Q: The target is bacterial 2,4-dihydroxyacetophenone dioxygenase, with this sequence: MHQPPPPAPSTPLPPIPCVQDDDRPWLPMDANLPGLEIKYLHINVASDELTVLLKMPVGLALPRHRHDGPVFVYTLQGEWRYREYDWIARPGSTVLEPTGSHHTPEALASDTGMVVTFNVMRGDLVLLDDAGTETARENCRVALLRERKFARSVGTAGITPPFVTR

The starting minibinder is: SELREALERVGGLSEEDLDRAERYLDANDSNRDLYVYDVLIDAELPEDKLEEAIRAVERLDPEHSDDSVEAALEFVREERR

In silico complex, binder last:
Amino acid sequence: MHQPPPPAPSTPLPPIPCVQDDDRPWLPMDANLPGLEIKYLHINVASDELTVLLKMPVGLALPRHRHDGPVFVYTLQGEWRYREYDWIARPGSTVLEPTGSHHTPEALASDTGMVVTFNVMRGDLVLLDDAGTETARENCRVALLRERKFARSVGTAGITPPFVTR
Amino acid sequence: SELREALERVGGLSEEDLDRAERYLDANDSNRDLYVYDVLIDAELPEDKLEEAIRAVERLDPEHSDDSVEAALEFVREERR
Repeated sequence: MHQPPPPAPSTPLPPIPCVQDDDRPWLPMDANLPGLEIKYLHINVASDELTVLLKMPVGLALPRHRHDGPVFVYTLQGEWRYREYDWIARPGSTVLEPTGSHHTPEALASDTGMVVTFNVMRGDLVLLDDAGTETARENCRVALLRERKFARSVGTAGITPPFVTR
Repeated sequence: SELREALERVGGLSEEDLDRAERYLDANDSNRDLYVYDVLIDAELPEDKLEEAIRAVERLDPEHSDDSVEAALEFVREERR
């Protein structure tokens, strides 16, 4: 038996969903970098912005890359650095990677064996070869493709989707 | 390359886009489909040419299937809308 909801005070409120990050799956990013995983929280196609968690096993160094926009990084777990810089990030560290930055991040030894960061990335991440030639791009469209490929491989039942803004 | 020849037969791609697609395919063992699909979607091809290009890329993957081709086409249709 369906009952209409009570009338809202003057204006109905828009829905504001709340999702726990542990309800979102970790997606493998690259078979050649085992243990590197990404969790998409918000894929904002309208603003060309990704909000993600990134998980890196100890001893992993990411391939050299360039960012076409700024990246904000908050460290949730573990310790990491850029090979090019002297500081070490640890839980509570924030890093602002400026537009056009180039780096080689690497996860350092820790009790948990994993580095976890919260990242807000605008624009493309551009993977580079040793000559500086672009070889791939990570962006919102690639994120959507990766999500679809993952869902197809494991089935969609019970998977909480990321937020998507178009 | 086999990809470049197939995409040239589809038509509508610039030399720059053909160079990018070929380079992305050659440089990547993992995620090659994702990275090349992004190039093709960004090229703003007419829908029928885009679908033909996606089929060509998907069929170069030795693990492709009719199901994986259809999944790629469904994604393209959704992202164009």

A: All structures and outcomes here are computed predictions, with no experimental confirmation.

Q: Binder loop residue N28 hydrogen-bonds to the backbone of target T135. Does N28T retain, exceed or fall short of the starting design's predicted binding?

A: It falls short. Threonine loses that bond and only grazes target D30 and N32, so probably nothing makes up for it.

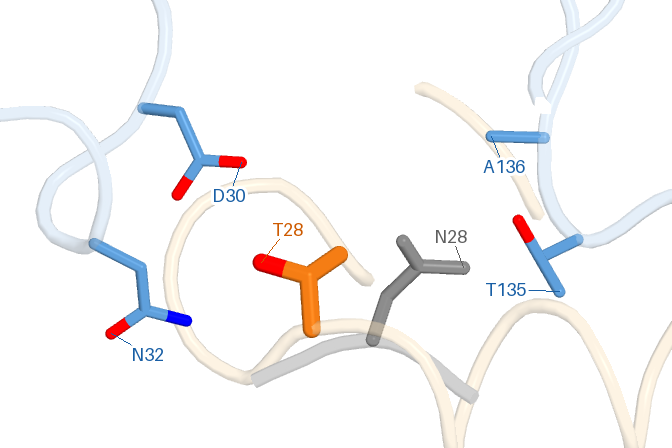
N28T beside target D30, N32, T135 and A136, with the old side chain gray, the new one orange and target residues blue. These views use one predicted model apiece and draw its polar contacts as dashes; the text goes by what most predictions agree on, which may be fewer bonds.

Q: Binder L34, in helix 3, rests against target V142, L145 and R146. Which is predicted to bind more tightly, L34F or the starting design?

A: Neither; they look equivalent. The ring keeps those neighbors and reaches target K149, apparently to no advantage.

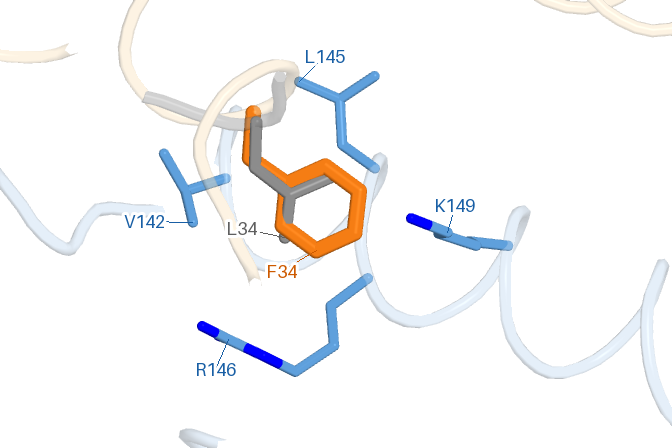
L34F with target V142, L145, R146 and K149.

Q: Binder loop residue S30 hydrogen-bonds to the backbone of target A31. How does S30D alter the modelled interaction?

A: It leaves it essentially unaltered. Aspartate keeps the bond and adds contact with target D30 and A31, though repulsion from the target's aspartate may cancel any gain.

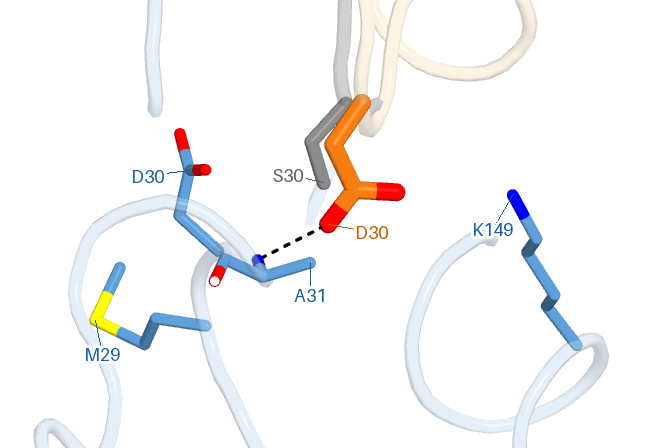
S30D with target M29, D30, A31 and K149.

Q: Binder S68, in helix 5, only brushes target R152. Does S68A match the starting design's predicted binding?

A: It exceeds it, becoming the best design so far. Alanine sits against target K149, and binder D67 gains contact with target R152 and S153, while some helix 3 contacts shift. Alanine favors helices and may seat this one better.

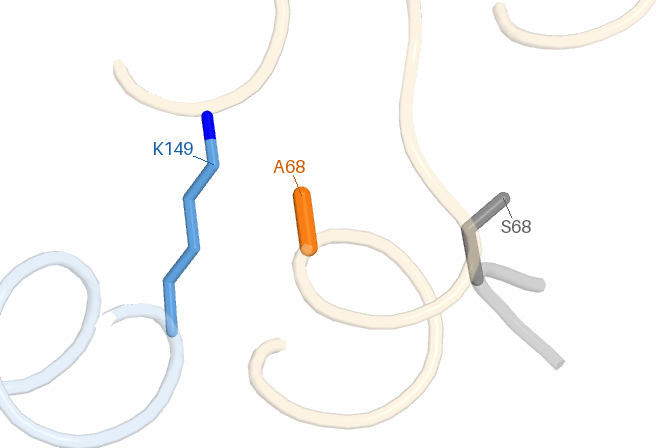
S68A near target K149, with the old binder laid onto the new pose.

Q: Binder Y35, in helix 3, lies across target A136, R137, E138 and V142, hydrogen-bonding to E138. Which is predicted to bind more tightly, Y35H or the best design so far?

A: The best design so far. Histidine touches target A136 and bonds to the R137 backbone, but seems too short to reach E138 and V142.

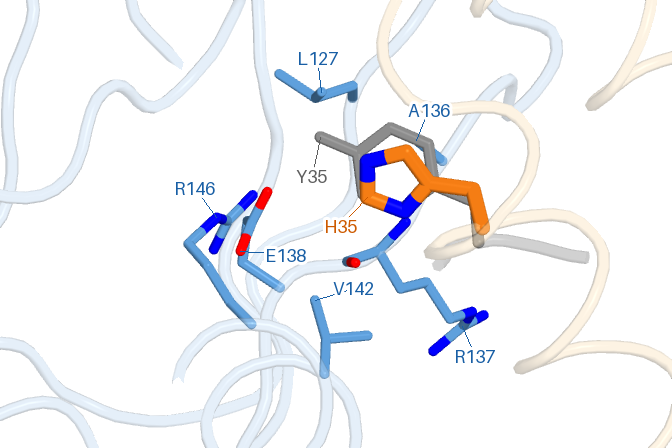
Y35H with target L127, A136, R137, E138, V142 and R146.

Q: Binder D38, also in helix 3, hydrogen-bonds to target N139, salt-bridges R141 and touches V142. What does D38F do to the modelled interaction?

A: It diminishes it. Phenylalanine contacts target R137, N139, R141 and V142 without polar bonds, and binder D42 loses its packing against R141. The ring may crowd this spot.

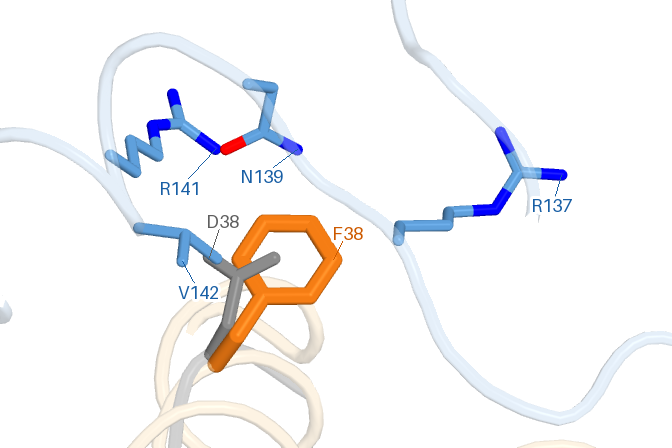
D38F with target R137, N139, R141 and V142.

Q: Binder A72, in helix 5, lightly touches target L145. Does A72S retain the predicted binding?

A: It falls short. Serine makes the same faint contact, so the contacts offer no explanation; its lower helix propensity might matter.

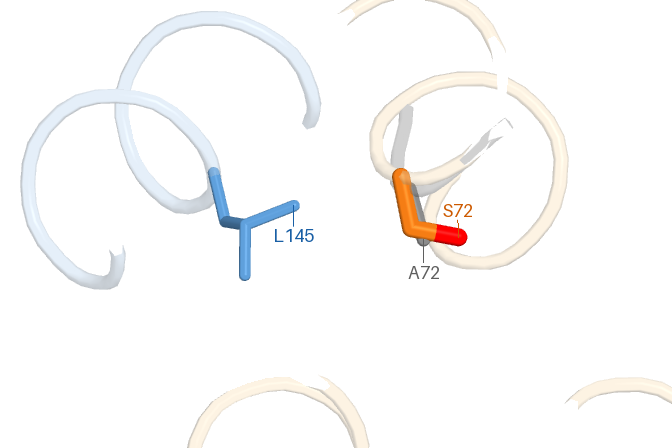
A72S beside target L145.

Q: D38H replaces the binder aspartate bonded to target N139 and R141. Is this variant or the best design so far predicted to bind more tightly?

A: The best design so far. Histidine keeps contact only with target V142, and binder D42 again loses packing against R141. Another ring appears to fit poorly here.

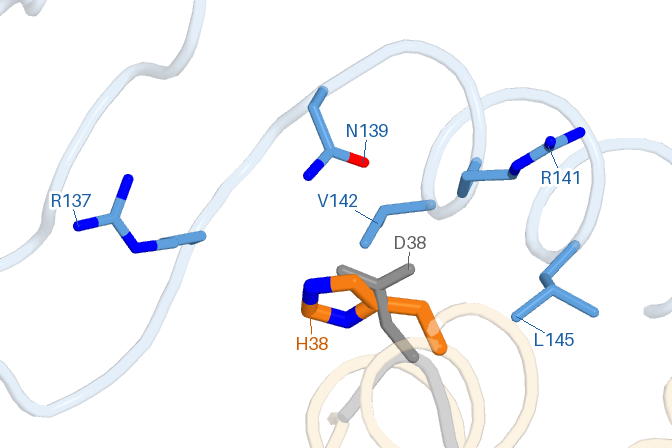
D38H with target R137, N139, R141, V142 and L145.

Q: Binder F75, in helix 5, covers target R141, L144, L145 and R148. How does F75D alter the modelled interaction?

A: Hardly at all, so F75 stays. Aspartate gives up the leucines but forms salt bridges with target R148 and R152, plausibly an even trade.

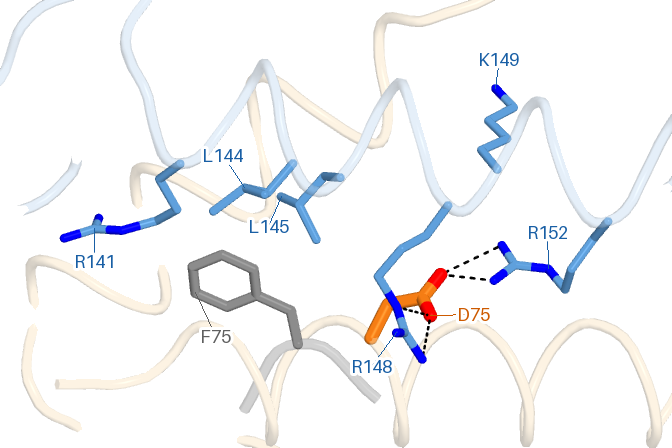
F75D with target R141, L144, L145, R148, K149 and R152.

Q: With S68A in place, binder L34 contacts target L145 and R146. Does L34F retain the predicted binding in this setting?

A: This time it falls short. The ring again adds target K149, which doesn't explain the drop. Binder A68 now touches that lysine too, so the two might compete.

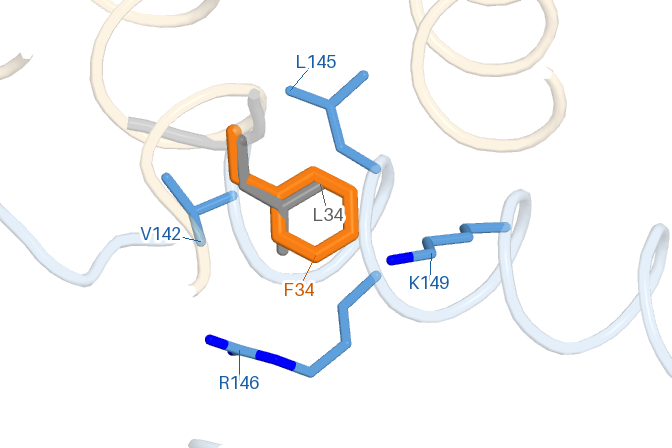
L34F in the S68A design, with target V142, L145, R146 and K149.

Q: Binder D67, in helix 5, salt-bridges target R152 and touches S153. Which is predicted to bind more tightly, D67Q or the best design so far?

A: They look equivalent. Glutamine loses the salt bridge but contacts target K149, R152 and S153, suggesting the charge is dispensable.

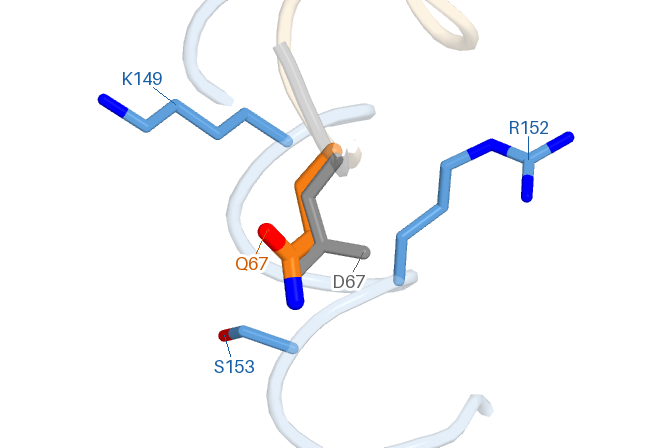
D67Q with target K149, R152 and S153.

Q: N28V replaces the binder asparagine bonded to the backbone of target T135. What happens to the modelled interaction?

A: It is greatly diminished. Valine cannot make that bond and only skims target D30, T135 and A136, while binder A68 loses target K149. Like threonine, valine branches close to the backbone, which may suit this loop poorly.

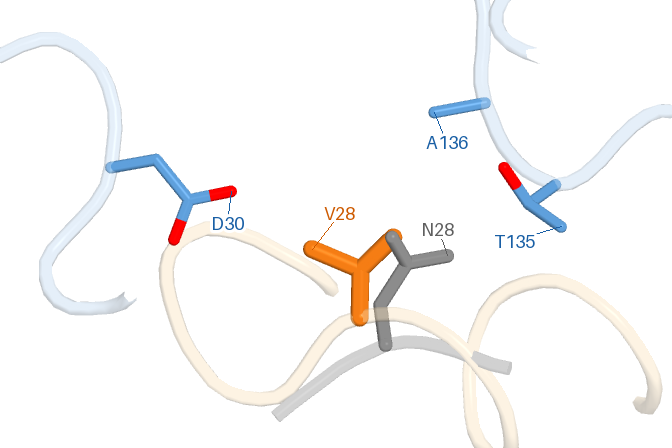
N28V with target D30, T135 and A136.

Q: Binder loop residue N31 hydrogen-bonds to the backbone of target M29. Does N31H retain the predicted binding?

A: It falls far short. Histidine keeps the bond and adds packing against M29, so local contacts don't explain it. Binder I41 loses target L145, and binder D67 loses packing with R152 and S153, hinting at a wider shift.

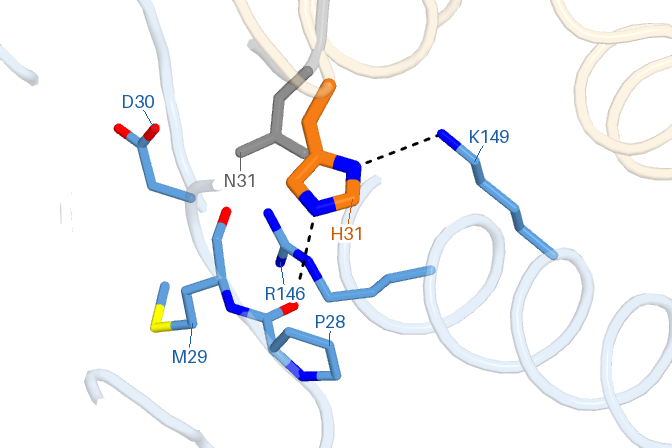
N31H with target P28, M29, D30, R146 and K149.

Q: N28Y puts a ring where the binder's asparagine bonds to target T135. Is it or the best design so far predicted to bind more tightly?

A: Neither. Backbone bonds from binder positions 28, 30 and 31 disappear, but tyrosine lies against target T135 and A136. That packing may compensate as threonine and valine cannot.

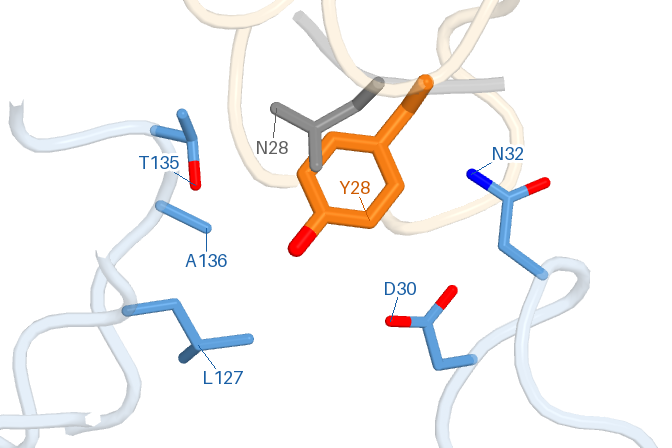
N28Y with target D30, N32, L127, T135 and A136.

Q: Binder R23, in helix 2, touches target T133 and hydrogen-bonds to the E134 backbone. How does R23G alter the modelled interaction?

A: It stays about the same. Glycine makes no lasting contact with the target, so the arginine probably contributes little.

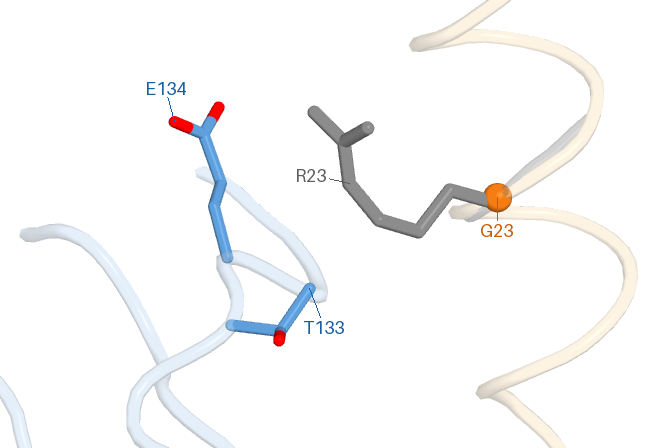
R23G with target T133 and E134.

Q: D38S shortens the binder residue that bonds to target N139 and R141 and touches V142. Does it match the predicted binding of the best design so far?

A: It exceeds it and is carried forward. Serine only brushes target N139, R141, V142 and L145. Binder R20 gains contact with target R137, and binder S30 with target A31, while binder N28 and D33 lose their polar bonds. The contacts give no clear reason, but since both rings fare worse, small size may matter more than the salt bridge.

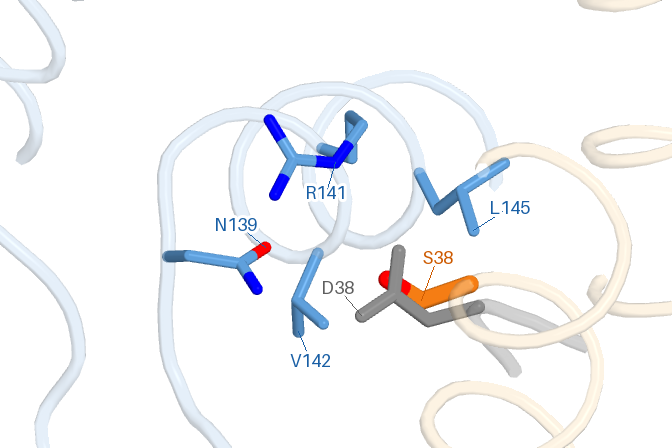
D38S with target N139, R141, V142 and L145.

Q: Binder A71, in helix 5, nestles against target R148 and K149. Which is predicted to bind more tightly, A71V or the best design so far?

A: The best design so far. Valine adds target L145 and R152, but binder D67 loses packing with R152 and S153. The extra bulk may nudge the helix away.

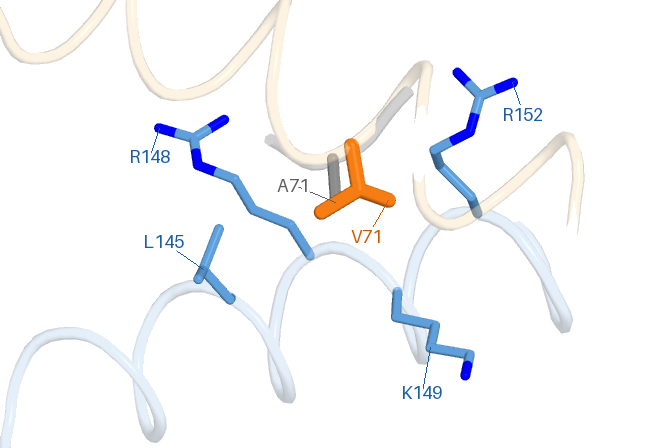
A71V with target L145, R148, K149 and R152.

Q: D67E lengthens the binder acid that salt-bridges target R152 and touches S153. How does the modelled interaction change?

A: It is effectively unaltered. Glutamate touches both without the salt bridge, which, as with glutamine, seems unnecessary.

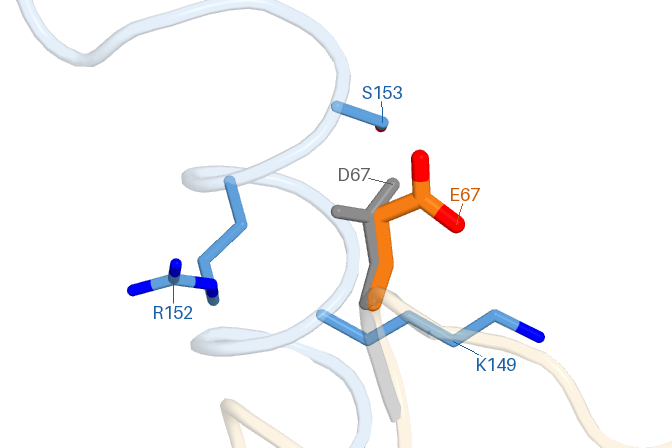
D67E with target K149, R152 and S153.

Q: Which design is best overall?

A: D38S/S68A, predicted to bind far better than the start. Its sequence is: SELREALERVGGLSEEDLDRAERYLDANDSNRDLYVYSVLIDAELPEDKLEEAIRAVERLDPEHSDDAVEAALEFVREERR

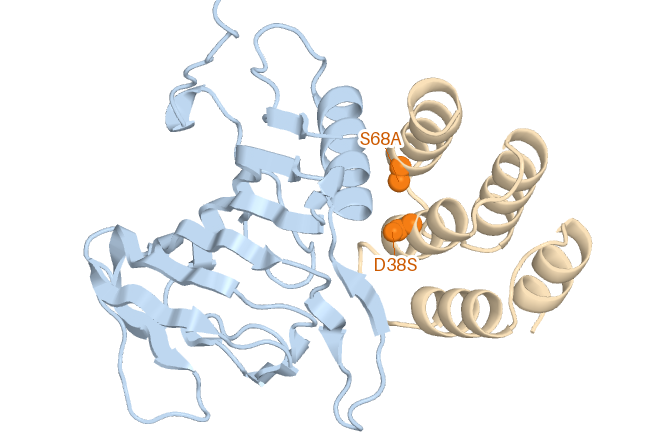
The final complex, with the target pale blue, the binder pale orange and the side chains that differ from the start as orange spheres.

Q: What does this target want from a binder?

A: The predictions favor small side chains at several places facing the target helix that runs from R141 to S153: serine at binder position 38 and alanine at 68, 71 and 72. Around them, they favor tyrosine at 35, spanning target A136 to E138 and V142, leucine at 34, and asparagine at 31. Position 28 takes asparagine or tyrosine.

Binder Y24 lies along target E134 to A136, and binder D42, E74, E78 and E79 pair with the target's arginines, though none of these is varied. Positions 23, 30, 67 and 75 tolerate the replacements tried.

The predictions argue against rings at 38, threonine or valine at 28, histidine at 31 or 35, valine at 71, serine at 72 and, alongside A68, phenylalanine at 34. Fit appears to count for more here than added contact or any one salt bridge tested.